# Tuning an antibody Fv against an FHA domain-containing protein

The target, an FHA domain-containing protein from uncultured Acetatifactor sp.: MIGRKSGQGIPIQIEVYAGRCRNKTASLELHDRLTIGSAADCDIIFDDSEVAPLHSCIRVDGDQVYIEDLGSPQGTALNGMRIQGQNRLRSGETISIGPVEFGLRYARPERGIV

The starting heavy and light variable domains: VH: QVQLQESGGGLVQPRGSLKLSCAASGFTFSDYWMNWVRQAPGKGLEWVARISSKEFSYATYYADSVRDRFTISRDDSQSMLYLQMNNLKTEDTGIYYCVRLNNNNQLDYWGQGTTLTVSS VL: DIQLTQSPSSLAVSAGEKVTMNCKSSQNDEDGIDYETDVAWYRQKPGQSPKLLIYWDDTRYSGVPDRFTGSGSGTDFTLTISSVQAEDLAVYYCKQNFYPPTFGGGTKLEIK

This is the structural model for those sequences.
Amino acid sequence: MIGRKSGQGIPIQIEVYAGRCRNKTASLELHDRLTIGSAADCDIIFDDSEVAPLHSCIRVDGDQVYIEDLGSPQGTALNGMRIQGQNRLRSGETISIGPVEFGLRYARPERGIV
Amino acid sequence: QVQLQESGGGLVQPRGSLKLSCAASGFTFSDYWMNWVRQAPGKGLEWVARISSKEFSYATYYADSVRDRFTISRDDSQSMLYLQMNNLKTEDTGIYYCVRLNNNNQLDYWGQGTTLTVSS
Amino acid sequence: DIQLTQSPSSLAVSAGEKVTMNCKSSQNDEDGIDYETDVAWYRQKPGQSPKLLIYWDDTRYSGVPDRFTGSGSGTDFTLTISSVQAEDLAVYYCKQNFYPPTFGGGTKLEIK
């Protein structure tokens, strides 16, 4: 998290293309990880029987953002290709979990050099 | 080598219908999401529609300008992409490209295009 | 929807000269945060379909000559051609990848 103070999250915006998100995501921030699934305690909740209770997560590792599949039966795909465990997540990419599809953007940490 | 070849363009009157086809070869068609992109004469590019792979239940996506009038579909056994266009308007005139979406979320291979003219 | 504004709309240069063209994204929202997107660049020669040149802002697509360089981030993006050749006569489009994907209006490059 270059350019952010300790304890400050990375702002996240999602846009659902297919499926139904059950919770508000307007002020969502990534501090260490955000969970995605059908369980009520996930950070991003999709109401679908083909979405595992704890399906995938978005996480920070160093100065990079990753998408990780948490052993879901249906798997996690990035831009239409199933990932193996985890993959680097670039802002603006499309994530698919079962029949659910959504785009995700995040704000780049302030560095002054891009 | 990836090849995409569109066909089925032509001259149609307003409120008419036309179905475009795209034959794909040189890659495993069923693994890839596919798109239509159009270009009005002397104008820029406009994304029109997208269809996912079988793994993603052939989900369909449309630009607002064509929603409810156009239907994208595919036949993986024949490696074919289609665009059914109904209730055509003069602003639908242009070159229609069949385009592959790759795993980096990029429109990386484009066909040669087929021309639709909607004119009274 | 994210809108892309390209500038200049057209330009003419002599072969061997350096060319720079720009793409600026605008966001329709919301909380005042500048969310990132990535930009791709396409070349469309007269009578041909677009060809991908650059993706992820600055990554050359396979087979693209190194005279083409993409740069920029956030909302401001640049395509540079270090030494223009005759075959570079084309319209150049930027595209952003966030749904729905949108293209800039294009920059027409002519060779004197």

The modeled site on the target combined strand residues, including Q13, Y17, G92, E101 and G103 to Y106, with loop residues such as P11, A77 to R82, R90, S91, A107 and R108. The starting design had no reliable placement on the target.

All structures and binding outcomes here were computed, and none was tested by experiment. Positions are numbered sequentially along each chain, without an antibody numbering scheme.

## Light W to N at position 56

The first variant exchanged a large aromatic in CDR-L2, its contacts unknown, for a small amide. In terms of predicted binding, this was a step backward from the start, which remained the working design. The variant could not be placed reliably either, so no contact explained the loss.

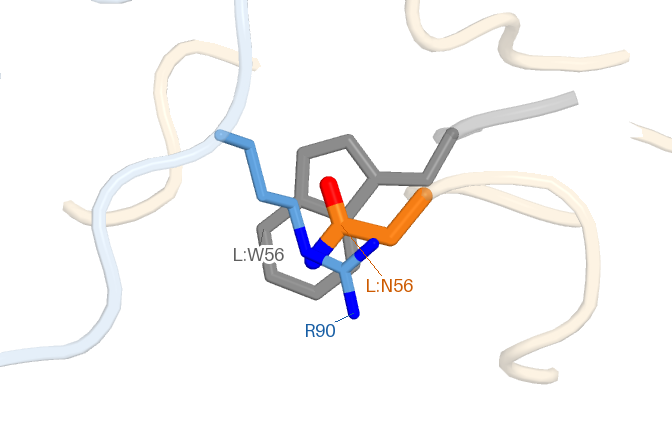
Light W to N at position 56 near target R90, with the old side chain gray, the new one orange and target residues blue. Only one of the repeated predictions is pictured each time, with dashes for its possible hydrogen bonds; the text counts only contacts that most of the models share.

## Light Y to R at position 35

A positive charge replaced a CDR-L1 tyrosine that had no established partners. Carrying this substitution, the antibody was predicted to bind more weakly than the working design. Its placement stayed uncertain, leaving the cause open.

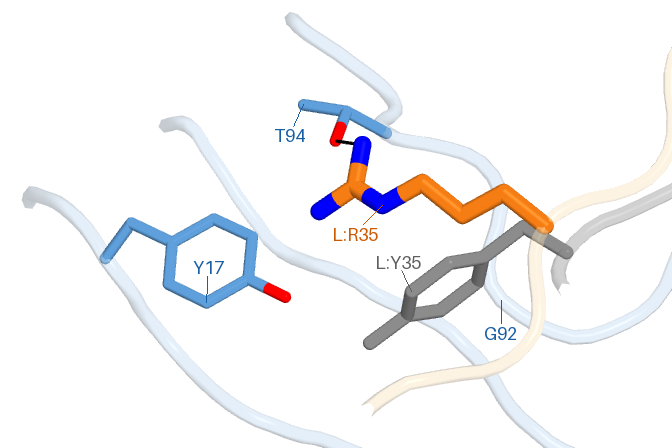
Light Y to R at position 35 with target Y17, G92 and T94, the old binder overlaid on the new pose.

## Light T to I at position 37 and Y to F at position 99

Both substitutions removed a hydroxyl, in CDR-L1 and CDR-L3 respectively, at positions with undefined contacts. The computed verdict was a large gain, and this variant became the working design.

The antibody now adopted a well-defined pose, with light F99 against target Y17 and light I37 grazing target S91. More hydrophobic side chains may have helped the loops settle, but neither substitution was tested alone.

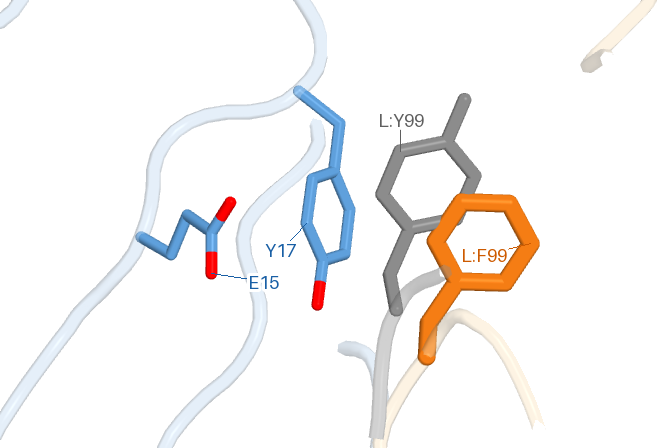
Light Y to F at position 99 with target E15 and Y17.

## Light Y to P at position 35 and F to Y at position 98

Light Y35 had rested against target P11, I12, Q13, R105 and Y106, and light F98 against target G92, G103, L104 and R105. With proline and tyrosine in their places, the complex was expected to form far less readily.

The defined pose was lost. Proline removes the aromatic ring and restricts the backbone, while a new hydroxyl may fit poorly against a flat, glycine-lined surface. Either could have been responsible.

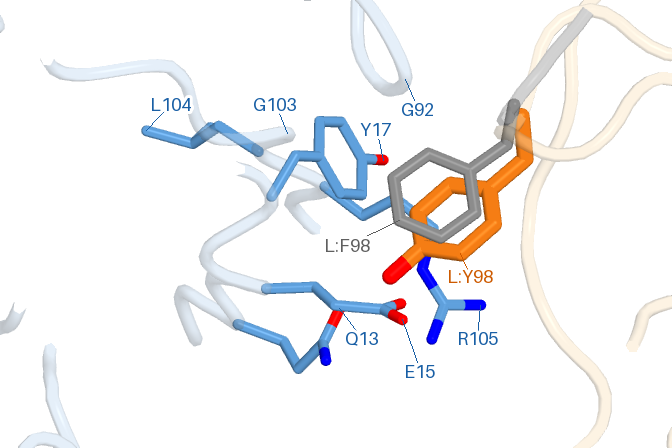
Light F to Y at position 98, overlaid on the earlier pose, with target residues including G92, G103, L104 and R105.

## Light Y to Q at position 35 and D to E at position 38

Glutamine replaced the broadly packed light Y35, and a longer acid replaced light D38, which had brushed target S91. For modeled binding, the pair was a large step backward. No dependable pose remained, perhaps because an amide could not cover the surface the ring had, though the longer acid may also have interfered.

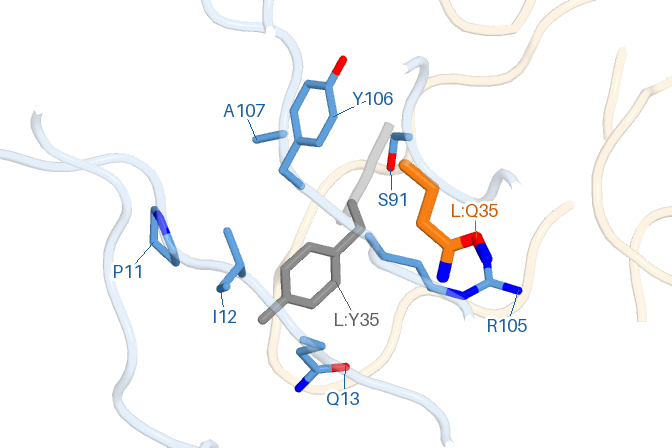
Light Y to Q at position 35 with target residues including P11, I12, Q13, R105 and Y106.

## Light E to R at position 36 and W to D at position 56

Light E36 had formed a salt bridge with target R108 and a hydrogen bond to that residue's backbone, while its own backbone bonded to target S91 and Y106. Light W56 had lain against target R90. Carrying arginine and aspartate instead, the antibody was predicted to be a far weaker binder.

Its position became uncertain. Reversing the charge beside target R108 plausibly turned attraction into repulsion, and losing the tryptophan ring may have added to the cost.

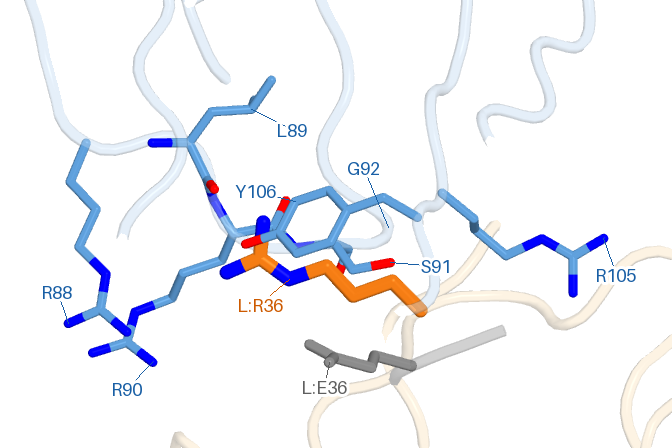
Light E to R at position 36, overlaid on the earlier pose, with target residues including R90, S91, R105 and Y106.

## Light E to K at position 36 and N to S at position 97

Lysine replaced light E36, the partner of target R108, and serine replaced light N97, which had just reached target G92. The predicted verdict was a large loss.

The variant had no settled pose. A positive charge again seemed ill suited to this arginine-bearing loop, although the serine's share could not be separated.

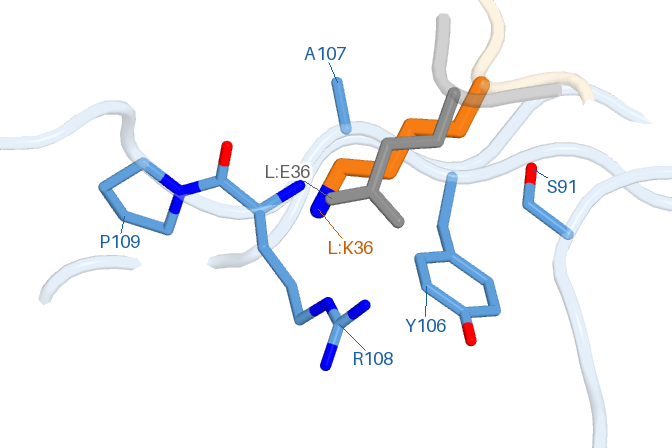
Light E to K at position 36, overlaid on the earlier pose, with target S91 and Y106 to P109.

## Heavy N to H at position 105 and light Y to F at position 35

Heavy N105 in CDR-H3, which had leaned on target N79, became histidine, and light Y35 lost only its hydroxyl. After these substitutions, the complex was expected to form far less readily.

No reliable interface emerged. Histidine may have crowded target N79, or the hydroxyl may have mattered, although it had shown no hydrogen bond to the target.

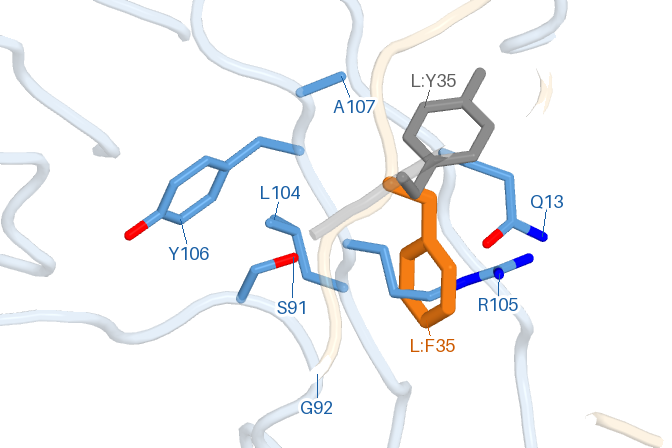
Light Y to F at position 35, overlaid on the earlier pose, with target residues including Q13, R105 and Y106.

## Light F to W at position 99

This substitution enlarged the ring that had sat against target Y17. In predicted binding, it fell far behind the working design.

The pose was no longer well defined, and here a single substitution was accountable. The bulkier indole probably did not fit where phenylalanine had, a reminder that aromatics are not interchangeable.

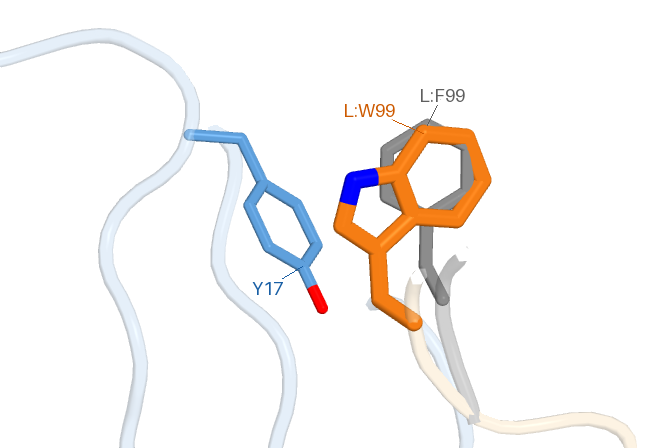
Light F to W at position 99, overlaid on the earlier pose, with target Y17.

## Light Y to R at position 35 and F to W at position 99

Arginine replaced light Y35, whose neighbors included target R105, and tryptophan again replaced light F99 beside target Y17. With both, the antibody was modeled as a much weaker binder.

It could not be placed with confidence. Repulsion from target R105 was possible, but tryptophan alone had already caused a large loss, so this variant revealed little about the arginine.

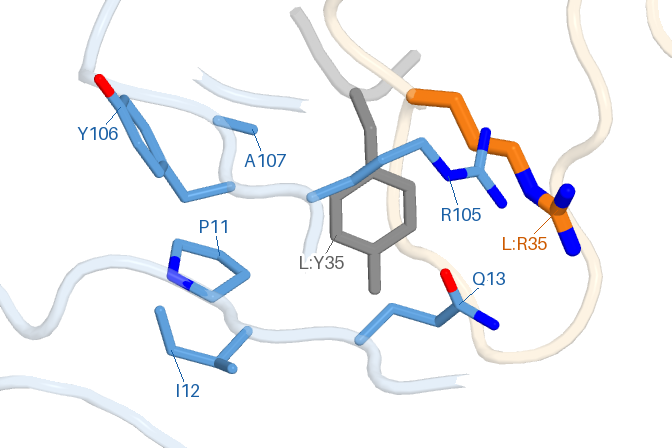
Light Y to R at position 35, overlaid on the earlier pose, with target P11 to Q13 and R105 to A107.

## Light Y to F at position 35 and I to V at position 37

This variant trimmed the hydroxyl from light Y35 and a methyl group from light I37, which had skimmed target S91. The computed verdict was a large loss.

The pose again became unreliable. Both variants with light F35 had now fared poorly, suggesting a role for the hydroxyl, but each carried a second substitution and the contacts offered no clear explanation.

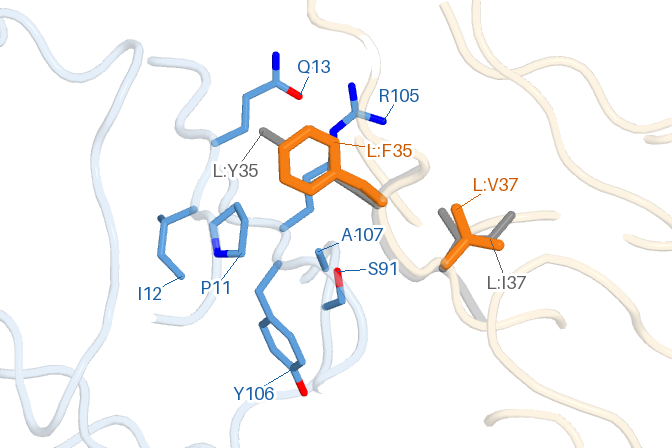
Light Y to F at position 35 and I to V at position 37, with target residues including P11, Q13, S91, R105 and Y106.

## Heavy S to N at position 57 and L to Q at position 101

Amides replaced heavy S57 in CDR-H2 and heavy L101 in CDR-H3, neither of which had consistently touched the target. The complex was predicted to form more readily, and both substitutions entered the working design.

The new residues made no lasting target contact either, but light E36 gained packing against target A107. An indirect effect on loop shape or chain pairing was possible, with neither substitution individually creditable.

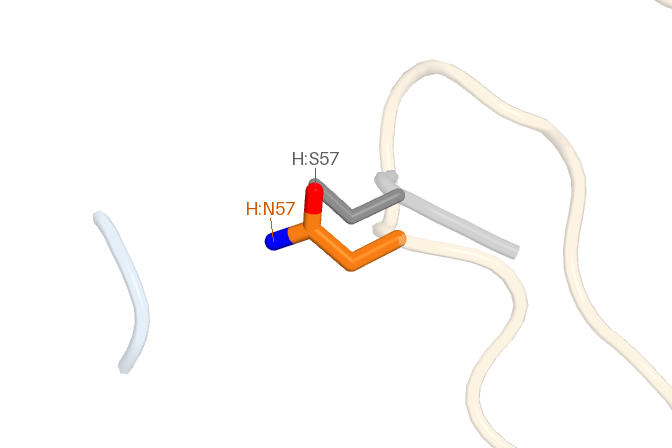
Heavy S to N at position 57, with no target residue close enough to be drawn.

## Heavy N to R at position 105 and light F to P at position 98

Arginine replaced heavy N105 beside target N79, and proline replaced light F98, which had covered target G92, G103 and R105. In terms of expected binding, this was a major setback from the working design.

No trustworthy pose survived. Glycines let a ring lie close to the backbone, a fit that proline probably could not reproduce, though the long arginine may also have been disruptive.

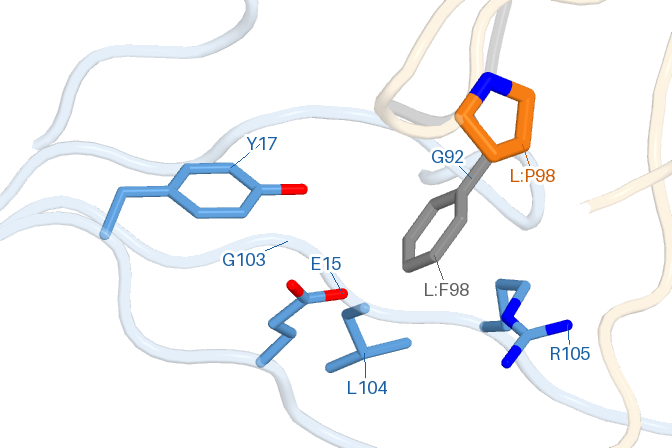
Light F to P at position 98, overlaid on the earlier pose, with target residues including G92, G103 and R105.

## Light I to V at position 33

Light I33 in CDR-L1 had pressed against target P11. Carrying the smaller valine, the antibody was predicted to bind more strongly, and this variant became the working design.

Light V33 only grazed target P11 and A107, but contacts appeared elsewhere: heavy W33 met target N79, heavy R50 formed a salt bridge with target E101, and heavy Y61 settled against that same glutamate. Less bulk at one edge may have let the heavy chain seat more closely.

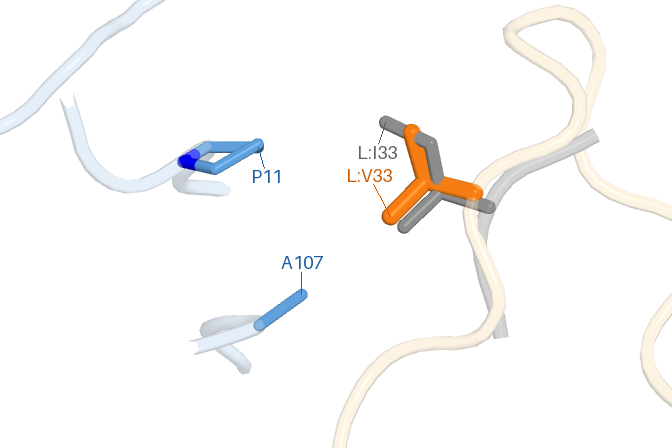
Light I to V at position 33 with target P11 and A107.

## The final design

This last variant was the best overall, with a confidently modeled interface and far better predicted binding than the start. It carried forward light V33, I37 and F99 and heavy N57 and Q101.

Its sequences: VH: QVQLQESGGGLVQPRGSLKLSCAASGFTFSDYWMNWVRQAPGKGLEWVARISSKEFNYATYYADSVRDRFTISRDDSQSMLYLQMNNLKTEDTGIYYCVRQNNNNQLDYWGQGTTLTVSS VL: DIQLTQSPSSLAVSAGEKVTMNCKSSQNDEDGVDYEIDVAWYRQKPGQSPKLLIYWDDTRYSGVPDRFTGSGSGTDFTLTISSVQAEDLAVYYCKQNFFPPTFGGGTKLEIK

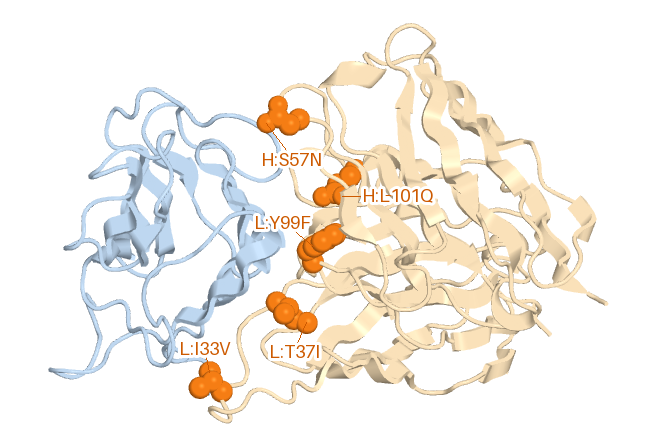
The whole final complex, with the target pale blue, the binder pale orange and side chains that differ from the start as orange spheres.

## What this target wants from a binder

The predictions favored particular aromatics on the light chain: Y35 across target P11 to Q13, R105 and Y106, light F98 over target G92 and G103, and light F99 against target Y17. Light W56 covered target R90.

They also favored complementary charges, notably light E36 with target R108. In the final model, light D29 paired with target R105, heavy E55 with target R82 and heavy R50 with target E101, while heavy W33, F56 and Y61 added aromatic packing, though none of those positions was varied. Heavy N103 and N105 met target N79, and valine was preferred to isoleucine at light position 33.

The predictions disfavored light W99 and, in the starting design, light N56 and R35. On the less certain evidence of paired substitutions, they also argued against other replacements for light Y35, a positive charge at light position 36, tyrosine or proline at light position 98, and larger side chains at heavy position 105.